Editing a minibinder against a Ruminiclostridium acyl carrier-related protein

The target was the peptide maturation system acyl carrier-related protein from Ruminiclostridium cellobioparum.

Target sequence: MKNILSRQSVNEKLSNIFINRFGLDLETVANEDFDRHLLGNVFRLAPRDLVYIYMDIEREFGVSIPDEAVTSGALATINGTIDLICSQLYKIEQDAV

Starting minibinder: MKKELSEALEELIEKFPNKKNSEELYNDLKKKITKSIRKYFDQRANYKDKIMAILLEQLIDIIDENKDNDAETILRNIKVFKKFLDEFVKLQ

Predicted starting complex, target first:
């Protein structure tokens, strides 16, 4: 049963993506770091790593990430990524009506 | 130097016209990028050249991850990589 519109459910699935790609469990990340830039000196992810996250999000959530979201920097932080996923899932639910 | 890579990626994206099925695109990209990596590695690289080689290796990793995907998907993921690379450069 697909029930992943809640922010908590998105967080949990996103955490699994981070665990599988980088061994990083988001439950171990301090709340203030959810707004830190993923390419910055706290997380030190590479541009390649963000492409992997981008690809995994589209596959695992069944969403299409618009080019504008990438250029606007939505994927720069964990919170931005969660907000983006929630927004795209909401749009899919709206269109299915 | 990092700007130089971003400009080179932009040119790569523009110059991959309509010729390709995904296998041809994959082979052409990998060959060109591997040649570029060898060039930077063989030059007794300074710090900038080492960073360039590392970034080109990341691009190869992305292309390999997409080797079974269609050409549109491969090019799309290269464009996404370029966007993240541009942001990475700003943070340095």
């Amino acid at each position: 049963m697909k029930n992943i519109l809640s922010r908590q459910s998105v967080n949990e699935k996103l955490s699994n993506i981070f665990i599988n790609r980088f061994g990083l469990d988001l439950e171990t990340v301090a709340n203030e770091d959810f707004d830190r830039h993923l390419l910055g000196n706290v997380f030190r992810l590479a541009p390649r790593d963000l492409v992997y996250i981008y690809m995994d999000i589209e596959r695992e959530f069944g969403v299409s990430i618009p080019d504008e979201a990438v250029t606007s920097g939505a994927l720069a932080t964990i919170n931005g990524t969660i907000d983006l996923i929630c927004s795209q899932l909401y749009k899919i639910e709206q269109d299915a009506v | 130097m990092k700007k130089e890579l971003s400009e080179a990626l932009e040119e790569l994206i523009e110059k991959f016209p309509n010729k390709k099925n995904s296998e041809e695109l994959y082979n052409d990209l990998k060959k060109k990028i591997t040649k570029s990596i060898r060039k930077y590695f063989d030059q007794r690289a300074n710090y900038k050249d080492k960073i360039m080689a590392i970034l080109l290796e990341q691009l190869i990793d992305i292309i390999d991850e997409n080797k079974d995907n269609d050409a549109e998907t491969i090019l799309r993921n290269i464009k996404v990589f370029k966007k993240f690379l541009d942001e990475f450069v700003k943070l340095q």

All structures and binding changes came from a model's predictions for each variant, and none was measured.

The first variant, Thr34Ser + Lys83Val, improved predicted binding. Binder position 34, in helix 2, made no lasting contact with the target before or after. In helix 4, Lys83 had rested against target Val70, and valine reached both Val70 and Thr71. A short, branched, nonpolar side chain plausibly suited their methyl groups, although the two edits were not tested apart. This variant became the working design.

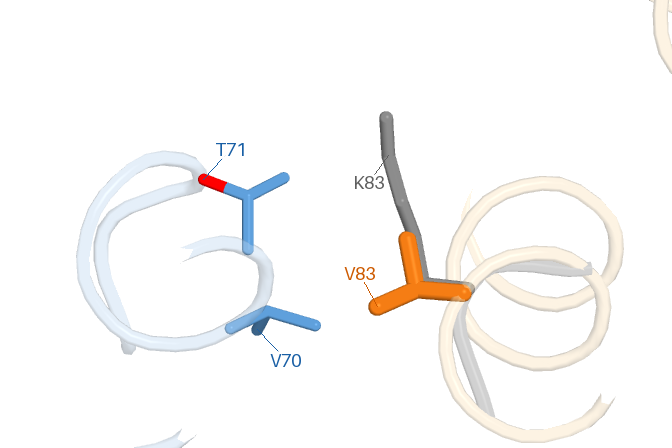
Binder edit Lys83Val beside target Val70 and Thr71, with the old side chain gray, the new one orange and target residues blue. Dashes in these pictures mark polar contacts in a single prediction; the discussion ignores those that don't recur across predictions.

With Asp61Asn + Ile62Thr, the modelled interaction got far weaker. In binder helix 3, Asp61 had formed a salt bridge with target Arg48, while Ile62 lay against target Arg48 and Val51. The variant could not be placed reliably, so its contacts were unknown. Removing a negative charge and shrinking the nonpolar surface beside it may have loosened the hold on that arginine.

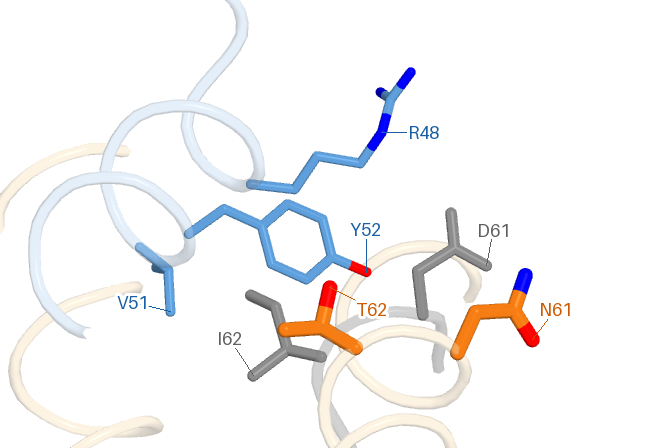
Binder edits Asp61Asn + Ile62Thr with target Arg48, Val51 and Tyr52.

Phe41Lys + Asn66Tyr + Phe88Tyr strengthened the modelled interaction. In binder helix 3, Asn66 had only grazed target Met55, whereas tyrosine packed against both Met55 and Tyr52. Binder Tyr88, in helix 4, kept the phenylalanine's contacts with target Leu39 and Pro47, and position 41 in helix 2 stayed off the interface.

Elsewhere, binder Thr73 met target Met55 as binder Glu65 left it, binder Asn77 reached target Val51, and binder Arg76 gained a salt bridge to target Asp67. Covering methionine and tyrosine with an aromatic ring was a reasonable explanation, but no edit was isolated. All three were carried forward.

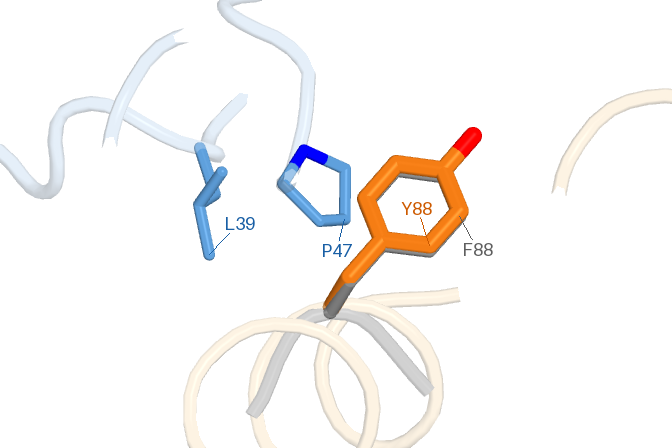
Binder edit Phe88Tyr with target Leu39 and Pro47.

Tyr66Leu + Arg76Lys reduced predicted binding. Binder Leu66 still touched target Met55 but not Tyr52. In helix 4, Lys76 kept the arginine's hydrogen bond to target Tyr54 and salt bridge to Glu58, but lost its links to target Asp67 and the Ile65 backbone. The recently gained contacts of binder Thr73 and Asn77 also disappeared. Arginine's broad charged group can engage more partners than lysine's amine, so either edit could have contributed.

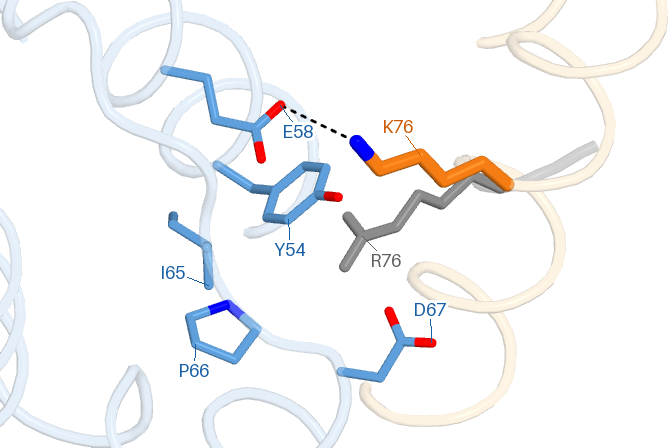
Binder edit Arg76Lys with target Tyr54, Glu58, Ile65, Pro66 and Asp67.

For Ile62Tyr + Phe84Tyr, predicted binding fell sharply. Binder Phe84, in helix 4, had sat among target Pro47, Leu50, Val51, Val70 and Leu75, and tyrosine there lost Val51. Binder Tyr62 added a contact with target Met55, but its neighbours Gln58 and Asp61 lost part of their hold on target Arg48, and binder Glu65 lost its salt bridge to target Arg21. The bulky ring may have displaced helix 3, or the hydroxyl at 84 may have been costly in such nonpolar surroundings.

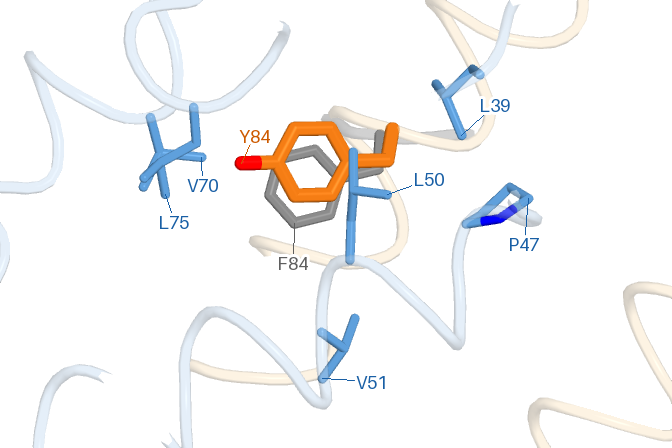
Binder edit Phe84Tyr with target Leu39, Pro47, Leu50, Val51, Val70 and Leu75.

Glu65Lys + Asn69Glu + Asn77Ser left predicted binding about the same. In binder helix 3, Lys65 stayed against target Tyr52 but put a like charge near Arg21. Glu69, in a binder loop, formed a new salt bridge with target Arg59, while the smaller Ser77 in helix 4 only brushed target Val51 and Met55. Gains and losses may have cancelled, or each may have mattered little. The edits were not kept.

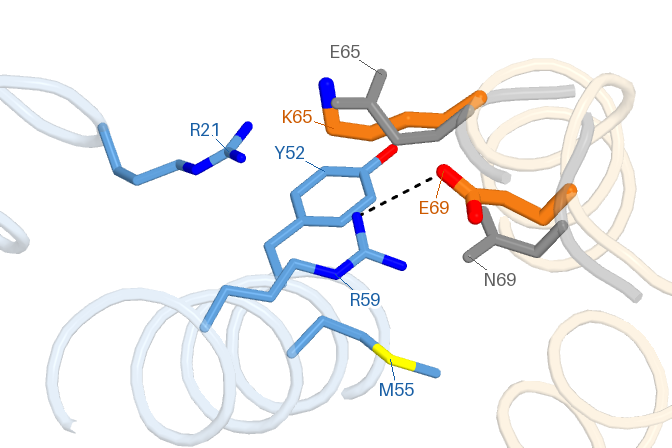
Binder edits Glu65Lys + Asn69Glu with target Arg21, Tyr52, Met55 and Arg59.

Val83Lys + Tyr88Phe, which restored two starting residues, weakened the modelled interaction. Binder Lys83 hydrogen-bonded to target Thr71 where valine had packed against it, and binder Phe88 still lay on target Leu39 and Pro47. The salt bridge between binder Arg76 and target Asp67 was lost. The result suggested that at least one of Val83 and Tyr88 was useful to the binder, without showing which.

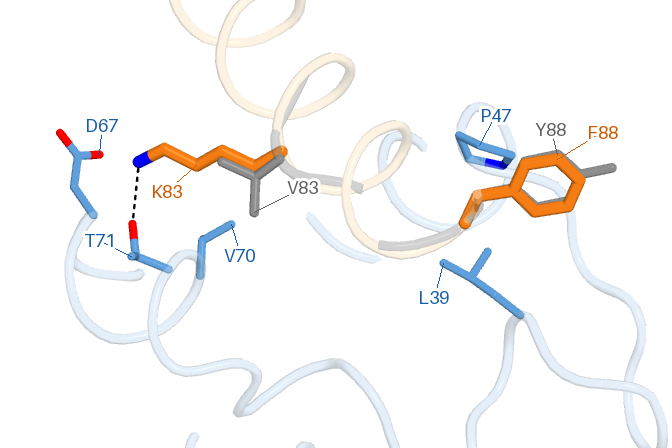
Binder edits Val83Lys + Tyr88Phe with target Leu39, Pro47, Asp67, Val70 and Thr71.

After Phe81Ile + Leu91Val, predicted binding was greatly reduced. Both positions were in binder helix 4, where Phe81 had covered target Pro47, Arg48 and Val51, and Leu91 had met target His37 and Leu39. No dependable complex emerged. Both replacements were still hydrophobic, so shorter reach may have been the problem, or perhaps their branching near the backbone, which helices tend to disfavor.

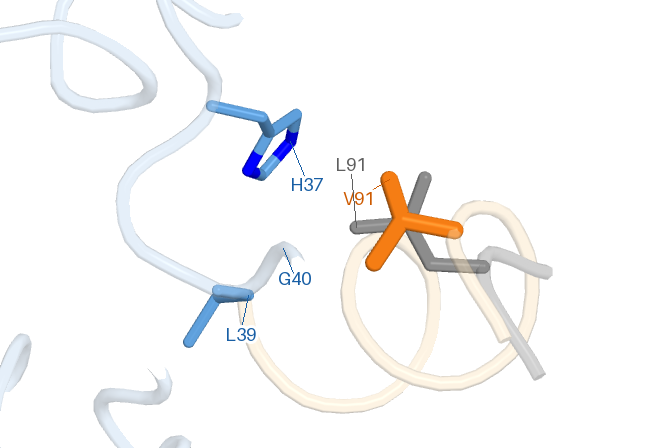
Binder edit Leu91Val with target His37, Leu39 and Gly40.

Glu65Lys + Leu85Met made no appreciable difference to predicted binding and was not carried forward. Binder Met85, in helix 4, skimmed target Pro47 as leucine had. Binder Lys65 again faced target Arg21 and kept its contact with Tyr52. This time no new salt bridge offset the charge reversal, which suggested that the pairing with Arg21 contributed little.

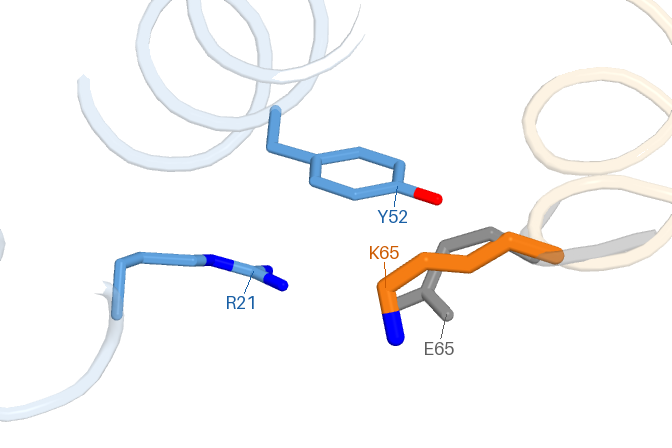
Binder edit Glu65Lys with target Arg21 and Tyr52.

Gln58Leu + Glu65Arg made the modelled interaction much weaker. Binder Gln58, in helix 3, had lain against target Arg48 and hydrogen-bonded to its backbone, a bond that a leucine side chain cannot make. The variant's placement was too uncertain to show new contacts. Since binder position 65 had tolerated a positive charge, losing the glutamine seemed the likelier cause, though arginine need not behave like lysine.

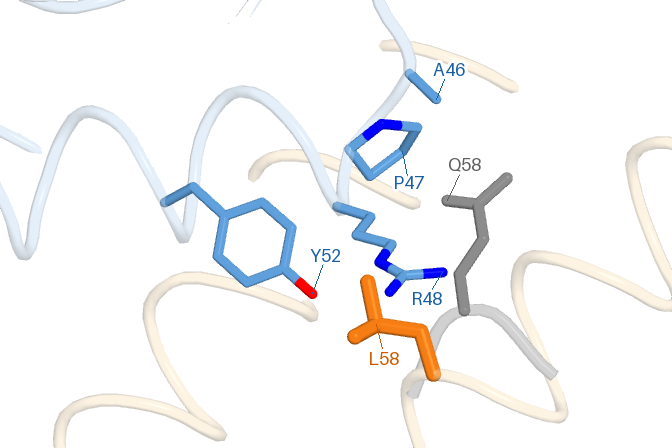
Binder edit Gln58Leu with target Ala46, Pro47, Arg48 and Tyr52.

Tyr66Phe + Phe81Pro brought a large drop in predicted binding and gave no trustworthy bound structure. The edit at binder position 66 removed only a hydroxyl from the ring beside target Tyr52 and Met55. Proline at 81 removed the whole ring that had covered target Pro47, Arg48 and Val51. Lacking a backbone amide hydrogen, it may also have distorted helix 4, making it the stronger suspect.

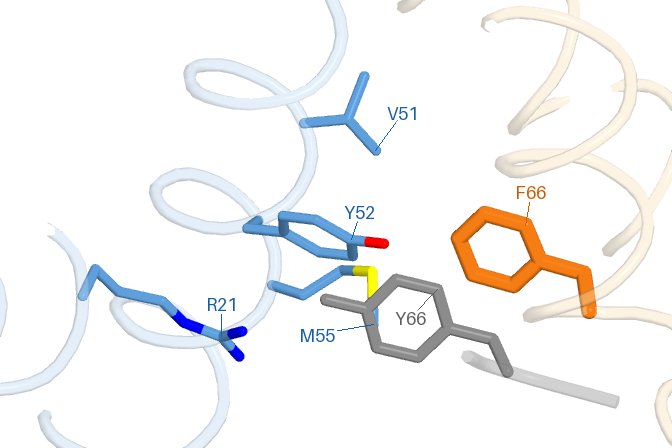
Binder edit Tyr66Phe with target Arg21, Val51, Tyr52 and Met55.

With Glu87Gln + Tyr88Asp, predicted binding was essentially unchanged. In binder helix 4, Glu87 had hydrogen-bonded to target His37 and leaned on His37 and Leu39, whereas glutamine bonded to the backbone of target Val70. Binder Asp88 kept target Pro47 but lost Leu39. Either this region was tolerant or one edit compensated for the other, and the working design stayed as it was.

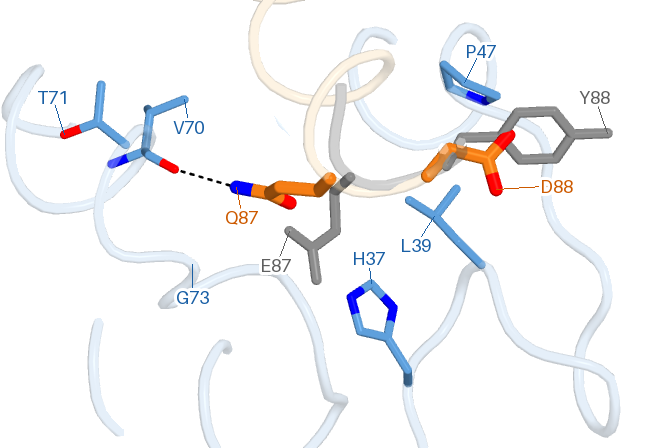
Binder edits Glu87Gln + Tyr88Asp with target His37, Leu39, Pro47, Val70, Thr71 and Gly73.

Asp61Val + Tyr66Leu + Arg76Tyr greatly weakened the modelled interaction, leaving the binder's position unresolved. Binder Val61 could not pair with the charge of target Arg48, nor binder Tyr76 with those of target Glu58 and Asp67. Leucine at 66 had earlier failed to reach target Tyr52. The loss of complementary charges at two sites was a plausible cause, but the contributions could not be separated.

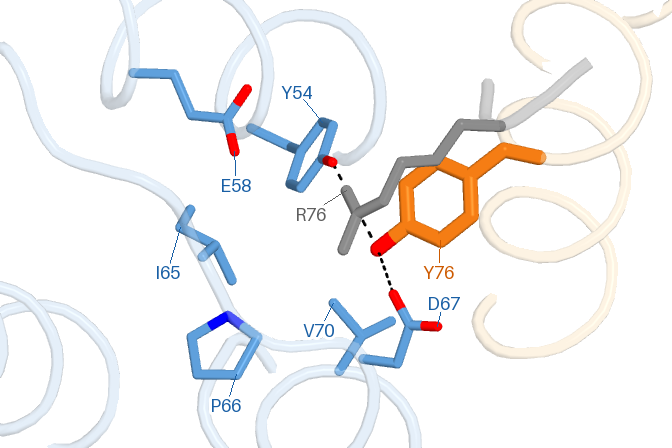
Binder edit Arg76Tyr with target Tyr54, Glu58, Ile65, Pro66, Asp67 and Val70.

For Gln58Ile + Glu87Val, predicted binding was far lower, and no reliable arrangement was found. Both edits replaced hydrogen-bonding side chains with branched nonpolar ones, at binder position 58 beside the backbone of target Arg48 and at 87 beside target His37. A second large loss on replacing Gln58 supported a role for its hydrogen bond, although valine could also have unsettled helix 4.

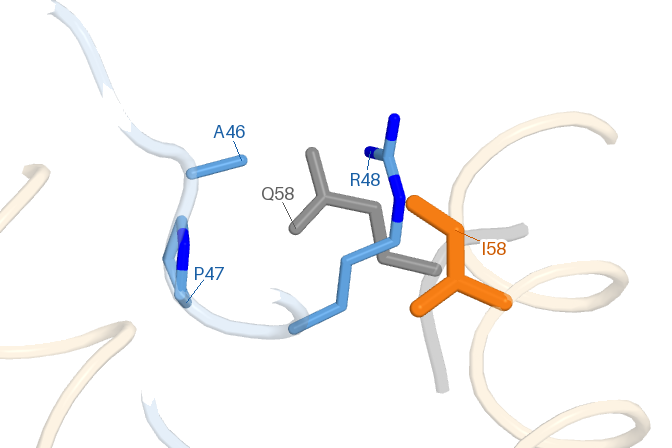
Binder edit Gln58Ile with target Ala46, Pro47 and Arg48.

Under Phe81Tyr + Val83Ile, the modelled interaction held steady. Binder Tyr81 retained the contacts with target Pro47, Arg48 and Val51, and binder Ile83 those with target Val70 and Thr71. Each site apparently had room for a slightly larger side chain of the same kind, aromatic at 81 and branched aliphatic at 83. Neither edit was adopted.

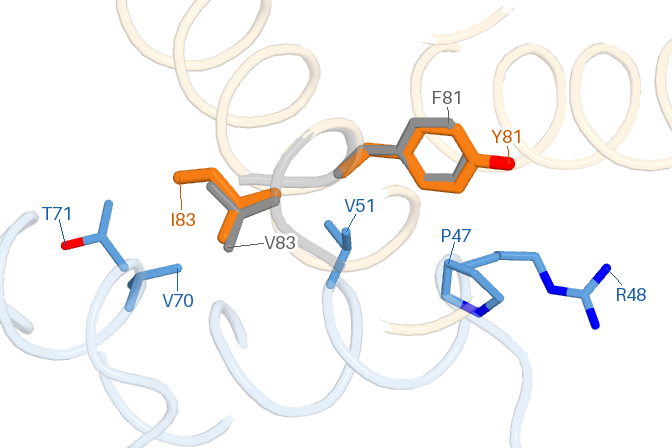
Binder edits Phe81Tyr + Val83Ile with target Pro47, Arg48, Val51, Val70 and Thr71.

Asp61Asn + Phe84Val + Glu87Tyr reduced predicted binding steeply. The edits neutralized the binder's partner for target Arg48, shrank the side chain in the target's hydrophobic patch around Leu50 and Leu75, and introduced a bulky ring where glutamate had met target His37. Valine was probably too small to span that patch, but without a credible complex any of the three could have been responsible.

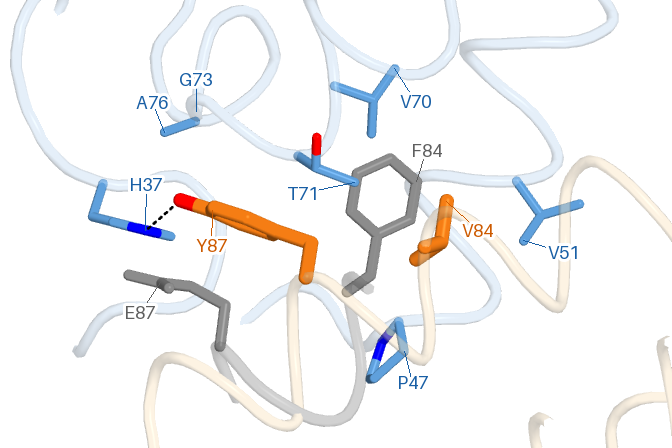
Binder edits Phe84Val + Glu87Tyr with target His37, Pro47, Val51, Val70, Thr71, Gly73 and Ala76.

Arg76Gln + Leu85Ala had little effect on predicted binding and was not retained. Binder Gln76 gave up the salt bridges but hydrogen-bonded to target Tyr54 and Asp67. Binder Ala85 and Leu55 both settled against target Pro47, while binder Tyr88 lost target Leu39. A positive charge at 76 thus appeared dispensable here, perhaps because the hydrogen bonds sufficed or the added packing compensated.

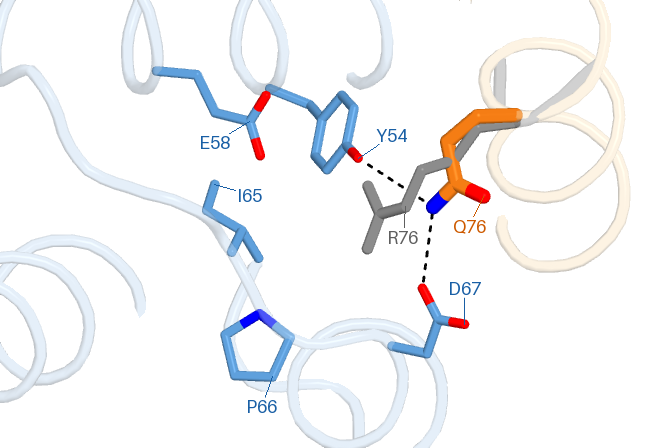
Binder edit Arg76Gln with target Tyr54, Glu58, Ile65, Pro66 and Asp67.

With Asp61Tyr + Tyr66Phe, the modelled interaction became much weaker. Binder Tyr61 lay against target Arg48 and Tyr52 but offered no salt bridge, and binder Phe66 kept target Met55 while losing Tyr52. Binder Glu65 exchanged its bridge to target Arg21 for a hydrogen bond to Tyr52, and binder Thr73 and Asn77 lost packing. Extra bulk at 61 seemed a poor substitute for negative charge, though the missing hydroxyl at 66 may also have mattered.

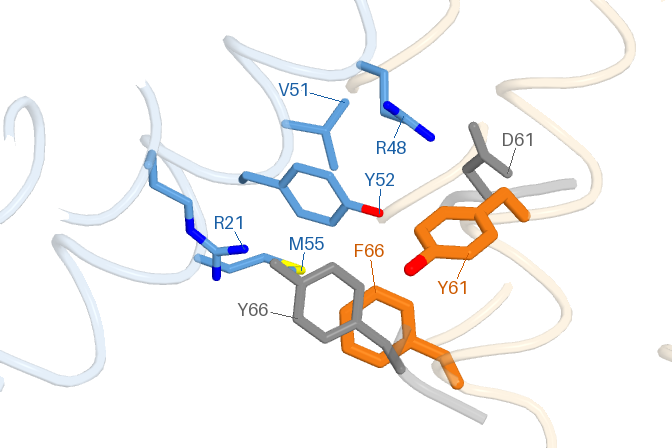
Binder edits Asp61Tyr + Tyr66Phe with target Arg21, Arg48, Val51, Tyr52 and Met55.

Pro17Lys + Glu87Gln improved predicted binding. Binder position 17, in helix 1, had no persistent target contact with either residue. Binder Gln87 lost the glutamate's hydrogen bond to target His37 and only brushed His37, Leu39, Val70, Gly73 and Ala76. The contacts did not explain the gain. Removing a helical proline or a negative charge might have helped indirectly, and both edits entered the working design.

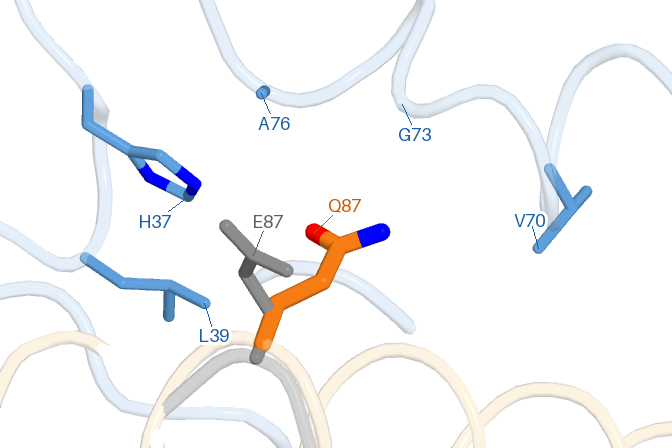
Binder edit Glu87Gln with target His37, Leu39, Val70, Gly73 and Ala76.

That variant was the best overall, carrying Pro17Lys + Thr34Ser + Phe41Lys + Asn66Tyr + Lys83Val + Glu87Gln + Phe88Tyr. Its predicted binding was far stronger than that of the starting design, and its interface was modelled with confidence.

Final sequence: MKKELSEALEELIEKFKNKKNSEELYNDLKKKISKSIRKYKDQRANYKDKIMAILLEQLIDIIDEYKDNDAETILRNIKVFKVFLDQYVKLQ

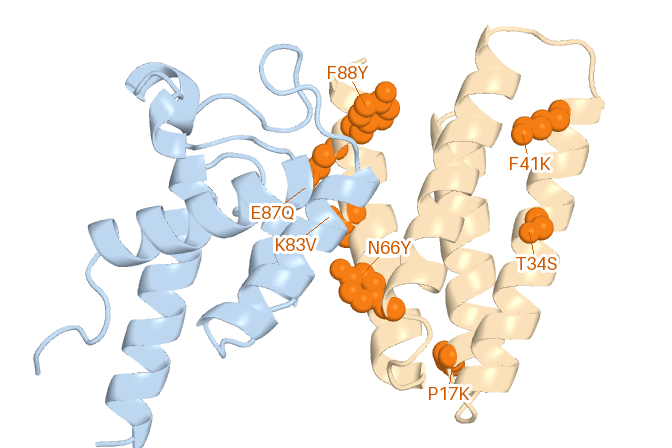
The whole final complex, with the target pale blue, the binder pale orange and side chains that differ from the start as orange spheres.

The predictions favored a binder that met this target with helices 3 and 4, although every lesson came from combined edits. On helix 3, they favored Gln58 to hydrogen-bond with the backbone of target Arg48, Asp61 to pair with its charge, and a medium-sized nonpolar Ile62 beside target Val51. Tyrosine was preferred at binder position 66, over target Tyr52 and Met55.

On helix 4, they favored an aromatic ring at 81 over target Pro47 and Val51, phenylalanine at 84 in the hydrophobic patch, valine or isoleucine at 83 against target Val70 and Thr71, and leucine at 91 by target His37 and Leu39. Binder position 76 suited a polar side chain reaching both target Tyr54 and Asp67, as arginine and glutamine did. Binder positions 65, 85, 87 and 88 allowed some variation, with Gln87 and Tyr88 in the best design.

The predictions argued against removing the binder's charge at 61, putting nonpolar residues at 58, altering the size or polarity of Ile62 or Phe84, and giving up the ring at 81. Every variant that included one of those changes showed a large loss of predicted binding.